# Editing a minibinder against a galectin

The target is a galectin from Siluroidei, possibly a single domain of the protein.

Target sequence: MPLPHGVYDKMLITIQAEPRPSAQRFAINLCKNKDIAFHLNPRFEENGHTVIVRNTMLNNVWGAEERAASSFPFVRGKPFEVKILCTQNEFKVAVNKTHLLEYKHRVRELNQINHLTVIDDVKLISVNVETLN

Starting binder: QKLTLKEQMKLLNELIKEANKIAEEYEKEGYEPAQVLLSIQRGGPPEPPEIPEEEDTKSIEQRLEPSGEDSLSFLLILVLRKKKEQ

The two are predicted to dock like this:
């Protein structure tokens, strides 16, 4: 069965990566061309604390940030696993097998979200894509 | 002959491992990873991404072409930036 172009309902993306020992921040982006549909941006240091910033960039303009999260599971120098599940209405994010956050779709053309970037203070180890039942 | 999604992911992860091996050689020369772009496209070759061409950067590019019209193609680019001396 050929995979559809872009992301889709029940698509599970699994990323294994490792923050560098001196990491300040990194981001995982799901992109539609040069727009960023989902910017997942852990920051190890922002005004004396950790935070996970999520946003969308359309036509080079950032929208409203979402910052609420129950924990900061990323540890400098320690490999982690991020799972991003695409549903009809949102991305659901788990880190190291524990649910972390949801992000409601702002970009609704899911089949056009076809780029993954991993930027800044992290090394990419592996990517896997699968469709859940 | 088509590859399954699982087979395509195995090939992609081999490309990631190969890129990281090449990056290890540049890391001996003082480079560090700055960005990874992974483009996923159904059918023909992926569009070339914007690659910043900056002083003190290197790019490692790997492609996986589709095995048939409906299979995925991948473009992986790992960008490294040389650390400043202190």
């Amino acid at each position: 069965m050929p995979l559809p172009h872009g992301v889709y309902d029940k698509m599970l993306i699994t990323i294994q990566a490792e923050p560098r020992p001196s990491a300040q921040r990194f981001a995982i982006n799901l992109c539609k061309n040069k727009d960023i549909a989902f910017h997942l941006n852990p920051r190890f240091e922002e005004n004396g604390h950790t935070v996970i910033v999520r946003n969308t960039m359309l036509n080079n303009v950032w929208g409203a940030e979402e910052r609420a999260a129950s924990s900061f599971p990323f540890v400098r120098g320690k490999p982690f696993e991020v799972k991003i599940l695409c549903t009809q209405n949102e991305f659901k994010v788990a880190v190291n097998k524990t649910h972390l956050l949801e992000y409601k779709h702002r970009v609704r053309e899911l089949n056009q979200i076809n780029h993954l970037t991993v930027i800044d203070d992290v090394k990419l180890i592996s990517v896997n894509v699968e469709t859940l039942n | 002959q088509k590859l399954t999604l699982k087979e395509q992911m195995k090939l992609l992860n081999e490309l990631i491992k190969e890129a990281n091996k090449i990056a290890e050689e540049y890391e001996k020369e003082g480079y560090e990873p700055a960005q990874v772009l992974l483009s996923i496209q159904r059918g023909g070759p992926p569009e070339p991404p914007e690659i910043p061409e900056e002083e003190d950067t290197k790019s490692i590019e790997q492609r996986l072409e589709p095995s048939g019209e409906d299979s995925l193609s991948f473009l992986l680019i790992l960008v490294l930036r040389k650390k400043k001396e202190q």

Nothing here is measured: every structure and every outcome is a computer prediction.

## Round 1: I16->R, N20->Y, L37->Q

In the binder's first helix, I16 rests on target S126 and V127, while N20 touches target K123 and hydrogen-bonds to the L124 backbone. L37, in the binder's first strand, meets target T117.

Predicted affinity decreases, so the starting design remains the parent, the best design so far and the base for new edits. R16 bonds to the backbone of target I125, but both it and binder L38 lose target V127. A charged side chain may suit this nonpolar patch poorly.

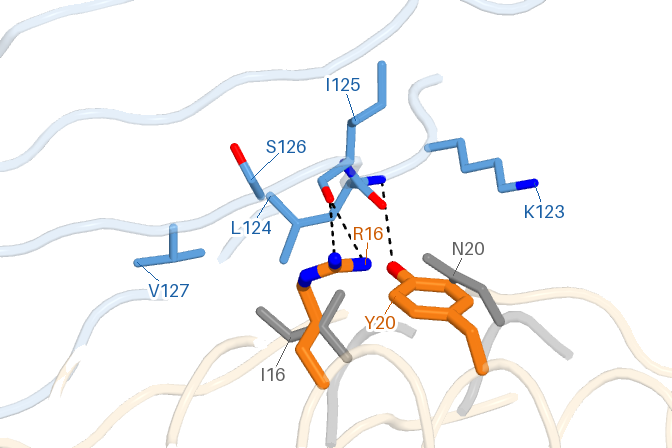
I16->R and N20->Y beside target K123 to V127, with old side chains gray, new ones orange and target residues blue. In every panel, a dashed line is a polar contact in that particular model; the text counts only contacts that most of the models share.

## Round 2: N13->L, I16->L, R42->L

Binder N13 and I16 both touch target S126, and N13 hydrogen-bonds to the V127 backbone. At the strand's far end, R42 contacts target P4 and H5.

Predicted affinity is about the same, and the parent stays. L13 cannot make the side-chain hydrogen bond, and L16 trades target V127 for L124. In a shifted pose, L42 meets target G6 and pairs backbones with N114. Gains and losses may cancel.

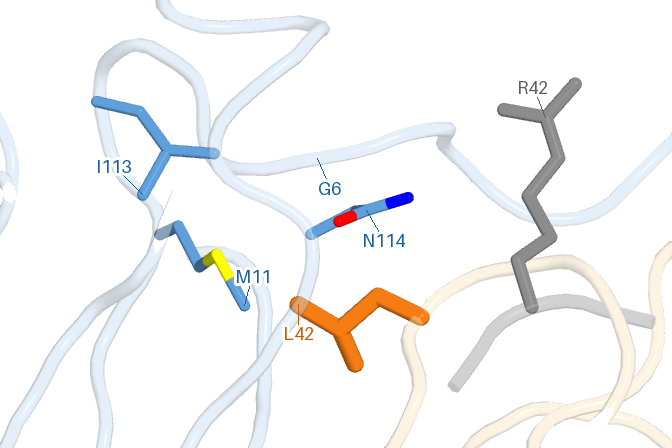
R42->L near target G6, M11 and N114, with the old binder laid onto the new pose.

## Round 3: V36->K, L38->M, D70->E

Binder V36 and L38 pair backbones with target V118 and L116, their side chains covering target L124, L116 and V127. Loop residue D70 grazes target P2.

The variant underperforms in silico. The pose moves and both backbone pairings disappear, which probably outweighs E70's new contact with target H5. K36 finds other hydrogen bonds, but brings its positive charge close to target R20.

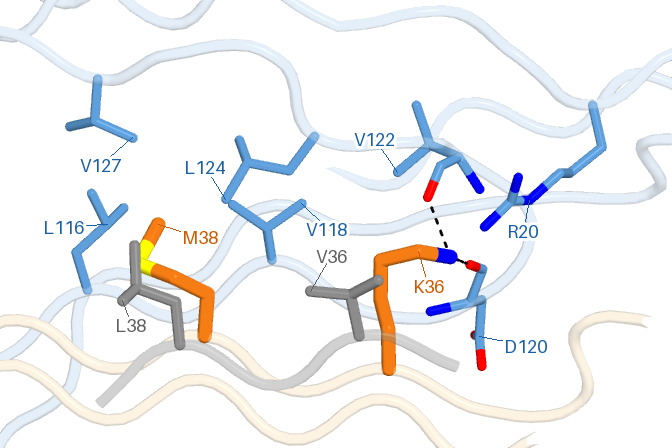
V36->K and L38->M among target R20, L116, V118 and L124, with the old binder overlaid on the new pose.

## Round 4: M9->K, L38->V, S39->T

Helix residue M9 lies against target N128 and V129. On the binder's strand, L38 covers target L116 and V127, and S39 hydrogen-bonds to target H115.

The predicted effect is negative. K9 exchanges packing on target V129 for a bond to its backbone, the shorter V38 misses target V127, and T39 touches target H115 without bonding. Thinner hydrophobic contact is a plausible cause.

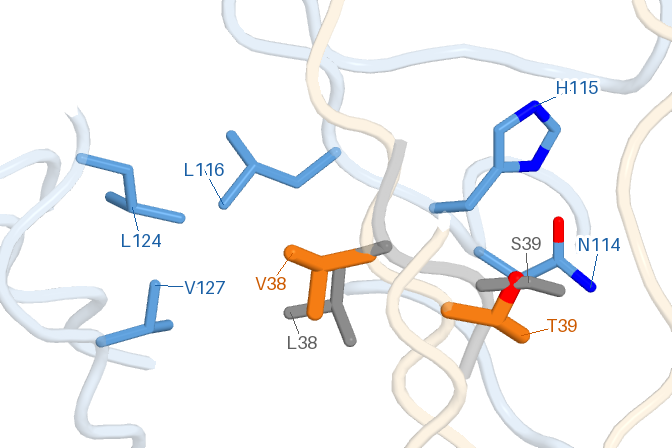
L38->V and S39->T with target H115, L116 and V127.

## Round 5: P33->Q, V36->Y

The backbone of binder P33 hydrogen-bonds to target R20, and V36 pairs with target V118 while touching L124.

Predicted affinity hardly moves, and neither edit is kept. Q33 loses the bond, whereas Y36 preserves the pairing and adds packing against target V118. In this pose, position 36 appears to have room for a ring.

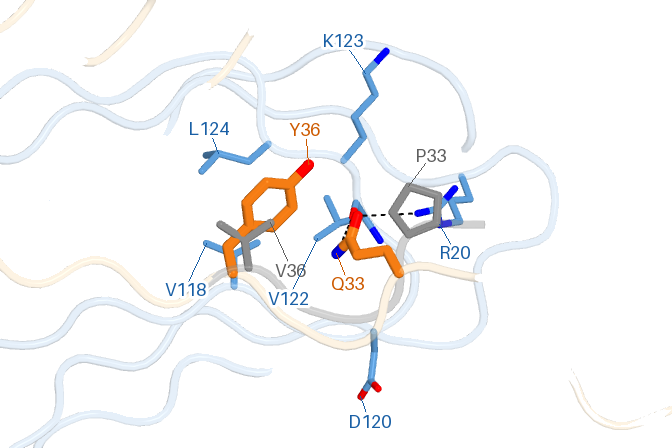
V36->Y and P33->Q near target R20, V118 and L124.

## Round 6: S39->V, R42->F

Two polar strand residues become hydrophobic: S39, which bonds to target H115, and R42, which contacts target P4 and H5.

This design outperforms the parent in silico and replaces it. V39 lies against target H115 and T117. F42 settles among target G6, M11, N114 and H115, pairing backbones with N114. The pose shifts, and binder V36 takes over from A34 as the backbone partner of target D120. Burial of the ring may anchor this new alignment, though neither edit is tested alone.

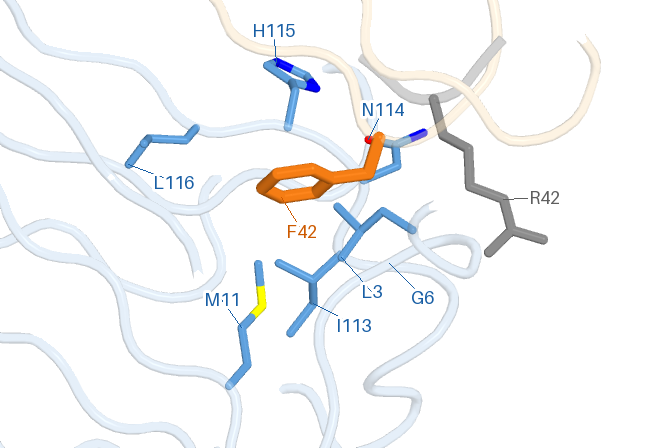
R42->F among target G6, M11, N114 and H115, with the old binder superposed on the new pose.

## Round 7: L5->K, Q35->E

In the new parent, L5, early in the helix, sits against target L3 and V129. Strand residue Q35 only skims target R20 and D120.

Predicted affinity is lower. The pose changes and E35 reaches target I119, but K5 makes little contact, and binder M9 and L12 lose target V129 and V127. Lysine probably cannot hold this hydrophobic end of the helix in place.

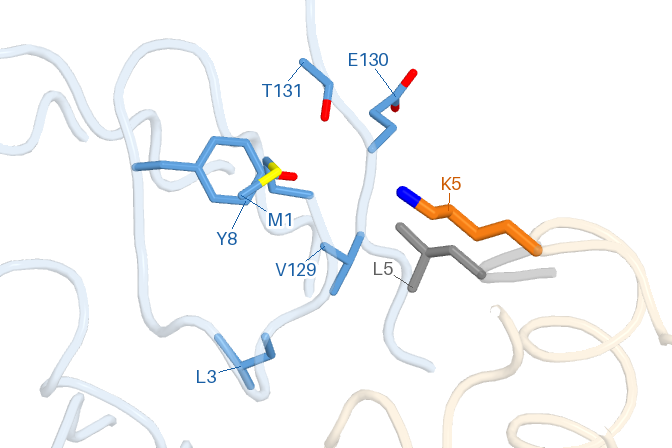
L5->K near target L3, Y8 and V129.

## Round 8: L5->F, I16->V, D70->Y

Binder L5 touches target L3 and V129, I16 spans target L124 to S126, and D70 hydrogen-bonds to target H5.

Together, the edits decrease predicted affinity. F5 keeps both partners, V16 falls short of target S126, and Y70 leaves the histidine for target M1 and P2. Binder M9 and L12 again lose their valine contacts, suggesting that the helix is sensitive to side-chain size as well as polarity.

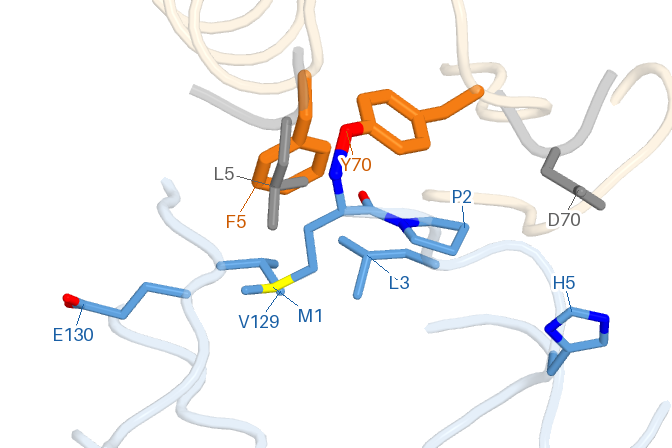
L5->F and D70->Y with target M1, P2, L3, H5 and V129.

## Round 9: F42->M, D70->E, L76->R

Binder F42 occupies the site around target G6, M11 and N114, and D70 bonds to target H5. L76, in the binder's third strand, just brushes target L124.

The combination underperforms in silico. M42 retains only target G6 and M11, losing the backbone bond, and E70 gives up the histidine. R76 remains peripheral. A flexible methionine may fill the site less well than a flat ring.

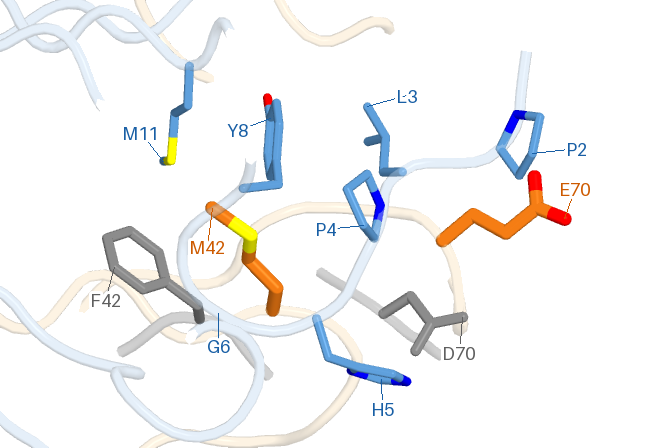
F42->M and D70->E near target L3, H5, G6 and M11.

## Round 10: P33->K, E69->W

Binder P33 leans on target R20, while loop residue E69 has no lasting target contact.

The effect on predicted affinity is negative. K33 forms a salt bridge with target D121 and W69 finds no partner, while binder V36 loses target I119 and its backbone bond to D120. The new charge pair apparently does not repay the disturbed strand.

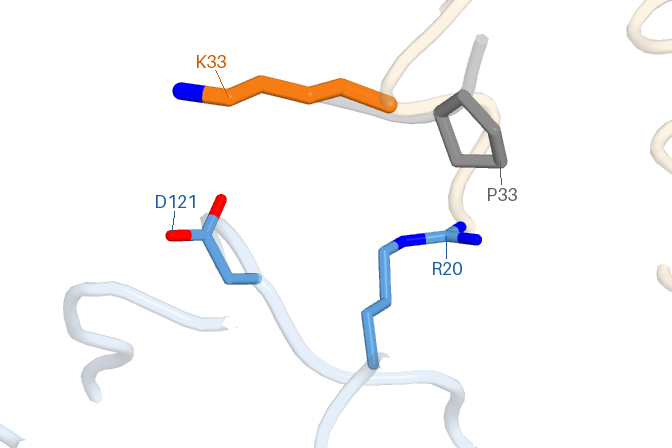
P33->K with target R20 and D121, the old binder laid onto the new pose.

## Round 11: Q8->N, A34->I, L37->A, Q41->R

Helix residue Q8 has no steady partner, and A34 lies at the fringe near target R20. Binder L37 touches target I119, and Q41 bonds to the backbone of target N114.

Predicted affinity increases, and all four edits enter the parent. R41 stretches along target N114 and H115 and hydrogen-bonds to the histidine, while binder Q35 gains a bond to target D120. N8, I34 and A37 hardly engage the target. Arginine, with its long stem and polar tip, is a plausible contributor, but its share is not isolated.

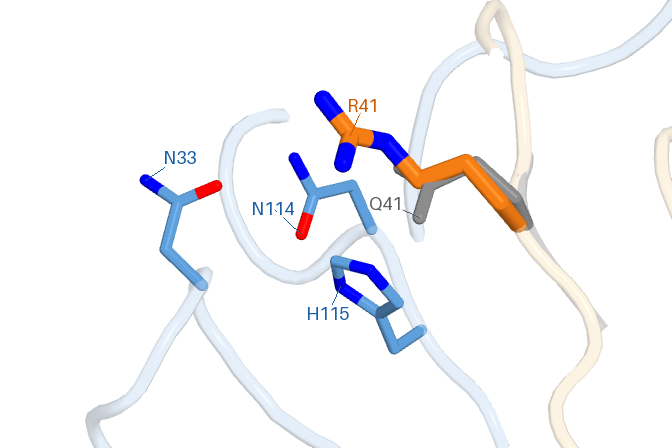
Q41->R beside target N33, N114 and H115.

## Round 12: I16->T, Q35->K, V36->H, S71->L

Binder I16 covers target L124 to S126. Q35 and V36 both bond to target D120, and V36 also touches target I119 and V122. Loop residue S71 grazes target L3.

Predicted affinity is far lower. T16 loses target S126, K35 loses its hydrogen bond, and H36 keeps the backbone pairing but turns to target V118 and L124. L71 stays marginal. Making two hydrophobic contact residues polar at once may explain the size of the drop.

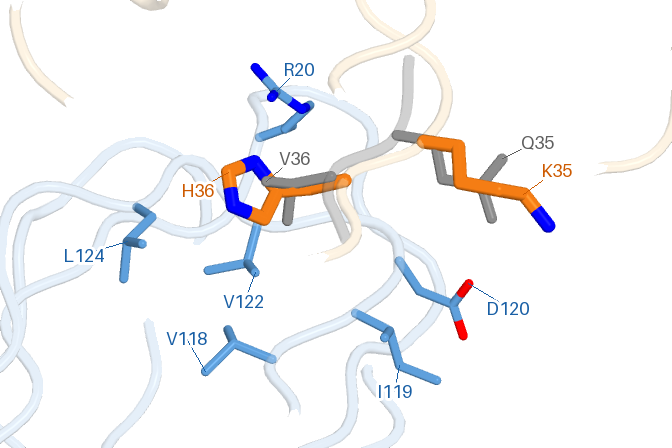
V36->H and Q35->K among target V118, I119, D120, V122 and L124.

## Round 13: L5->F, I16->M, F42->I

Three hydrophobic binder residues change shape. L5 touches target L3 and V129, I16 covers target L124 to S126, and F42 contacts target P4 to G6, M11 and N114.

In silico, the variant underperforms the parent. M16 keeps its partners, but F5 moves to target P2 and P4, and I42 reaches only target L3 and P4, without the backbone bond. Hydrophobicity alone seems insufficient where shape differs.

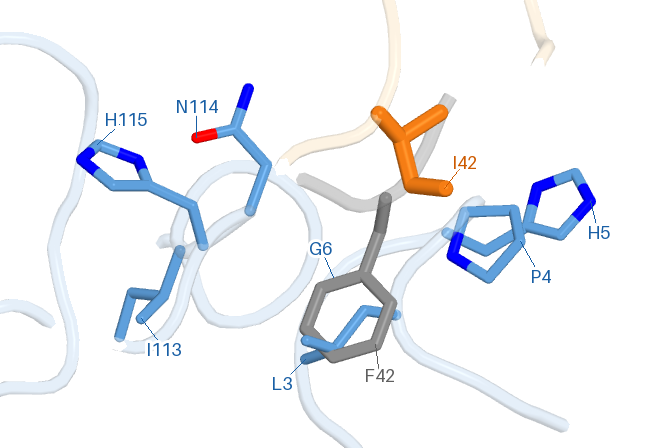
F42->I near target L3, P4, G6 and N114.

## Round 14: P45->K, P49->I, S67->E

P45, P49 and S67 all lie in binder loops, and none has a persistent contact with the target.

Predicted affinity is higher, making this the new parent. K45 just reaches target H115, while I49 and E67 remain unengaged. Binder F42 regains target H115, and Q35 loses its bond to target D120. These contacts do not explain the gain; perhaps removing two prolines relaxes the loop.

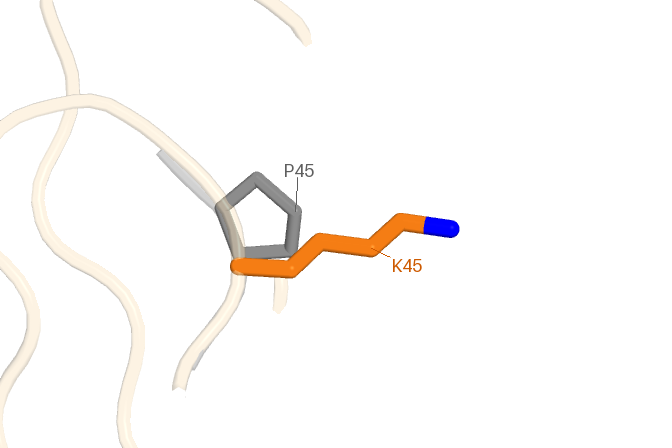
P45->K, with no target residue close enough to be drawn.

## Round 15: Q35->S, S71->D

Binder Q35 now rests against target D120, and S71 lightly touches target L3.

The predicted effect is neutral, so the parent is unchanged. S35 and D71 keep the same partners, and a few added contacts elsewhere bring no clear benefit. Both positions seem to accept these small polar residues.

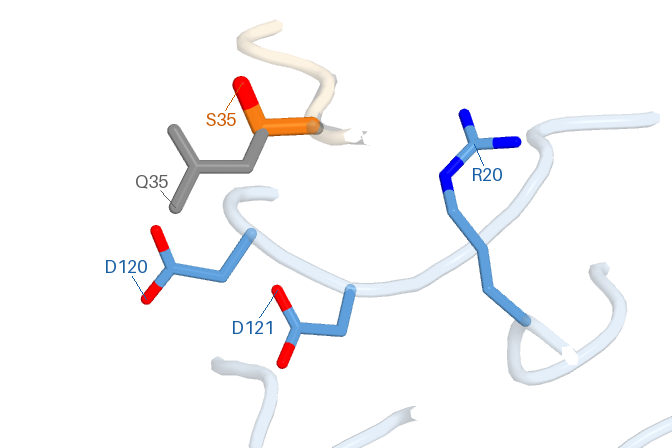
Q35->S near target R20, D120 and D121.

## Round 16: L5->A, V39->M

Binder L5 bridges target L3 and V129, and V39 sits on target T117.

Predicted affinity decreases. M39 adds target H115, but A5 loses steady contact, and binder L12 slips from target V127. Alanine is probably too short to support this end of the helix, although the methionine may share responsibility.

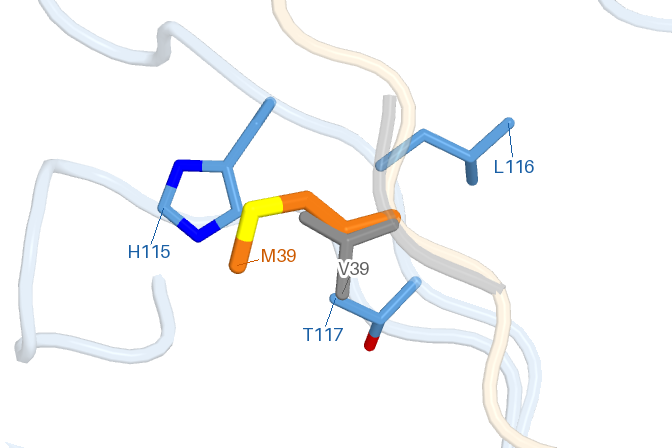
V39->M beside target H115, L116 and T117.

## Round 17: Q35->E, F42->R

Binder Q35 touches target D120. F42, which returns here to its starting identity, is surrounded by target P4 to G6, M11, N114 and H115.

The pair has a negative predicted effect. R42 leaves the site for target P2 and L3, and E35 meets target I119. The strand slides back toward its starting alignment, with binder I34 replacing V36 opposite target D120. This supports the idea that a hydrophobic residue at 42 helps set the alignment.

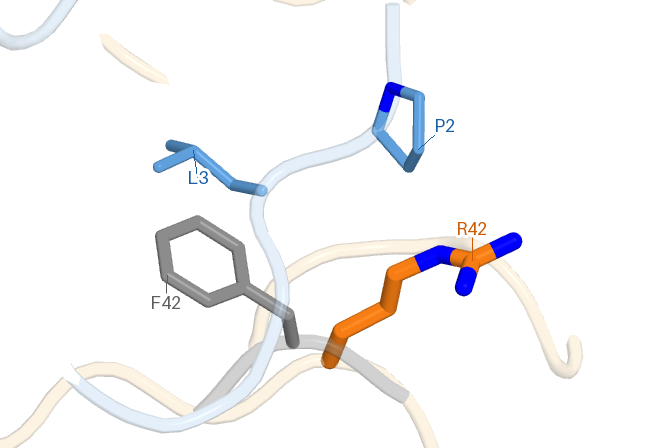
F42->R with target P2 and L3, the old binder overlaid on the new pose.

## Round 18: E29->K, Q35->E, A37->S, R41->Q

Helix residue E29 has no stable partner, Q35 touches target D120, and A37 skims target V118 and I119. Binder R41 lies along target N114 and H115, bonding to the latter.

This variant has lower predicted affinity. Q41 makes only a bond to the backbone of target N114, and E35 draws away from target D120, while K29 and S37 change little. Losing the arginine's contacts and placing an acid near an aspartate could both contribute.

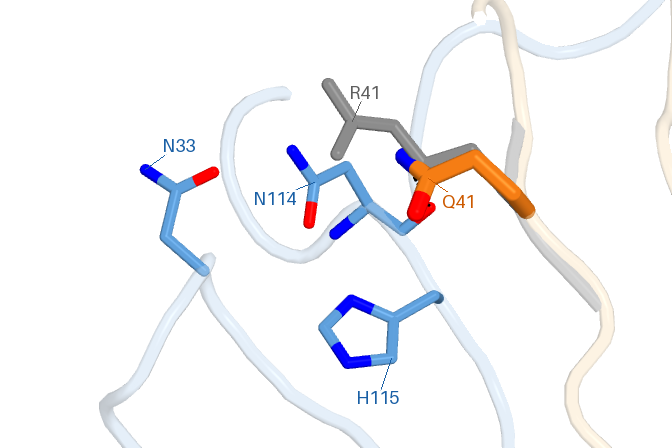
R41->Q near target N33, N114 and H115.

## Round 19: N13->H, I16->Y, V39->Y, L76->F

Binder N13 touches target S126 and bonds to the V127 backbone, and I16 covers target L124 to S126. V39 meets target T117, and L76 brushes target L124.

The design underperforms in silico by a wide margin. H13 nearly loses contact, although Y16 takes up a bond to the backbone of target V127. Y39 stays on target T117, and F76 closes on target L124. The contacts explain this only partly; the added rings may crowd a closely fitted interface.

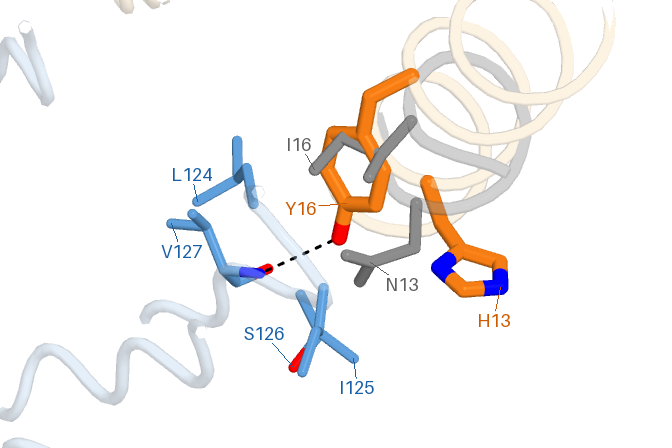
I16->Y and N13->H along target L124 to V127.

## The final design

The best design is that of round 14, with far higher predicted affinity than the start. It carries S39->V and R42->F from round 6; Q8->N, A34->I, L37->A and Q41->R from round 11; and P45->K, P49->I and S67->E.

Final sequence: QKLTLKENMKLLNELIKEANKIAEEYEKEGYEPIQVALVIRFGGKPEPIEIPEEEDTKSIEQRLEPEGEDSLSFLLILVLRKKKEQ

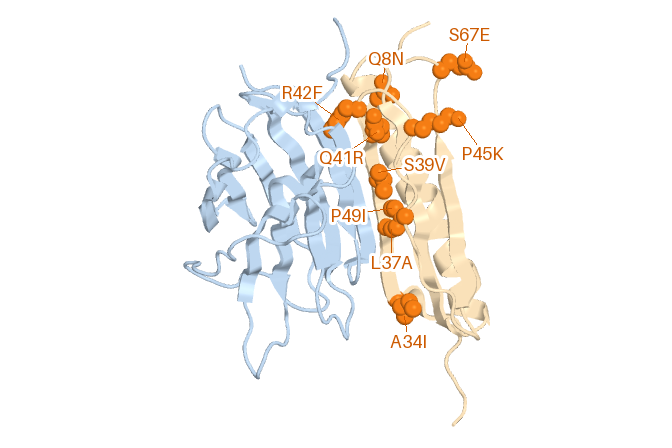
The final complex, with the target pale blue, the binder pale orange and side chains that differ from the start as orange spheres.

## What this target wants from a binder

Because edits always come in groups, preferences at single positions are inferences. The predictions favor a binder strand running along the target's strand, with binder V36, L38, I40 and F42 pairing backbones with target D120, V118, L116 and N114. These alternating positions carry hydrophobic side chains. Phenylalanine is favored at 42, beside target G6 and M11, and designs replacing it with methionine, isoleucine or arginine all underperform in silico. Between them, the predictions favor a compact valine at 39, on target T117, and arginine at 41, on target N114 and H115.

The binder's helix forms the other half of the interface. L5, M9, L12 and I16 supply nonpolar contact along target L124 to V129, while the amides of binder N13 and N20 bond to the target backbone. Leucine is favored at 5, and isoleucine, or perhaps leucine, at 16. In the binder's loops, E47 forms a salt bridge with target K34, and D70 bonds to target H5.

The predictions disfavor charges at binder positions 5, 9, 16 and 36, glutamate at 35, replacement of D70, and bulky rings on the helix's contact face. A new salt bridge or hydrogen bond is not expected to help when it costs strand pairing or hydrophobic fit.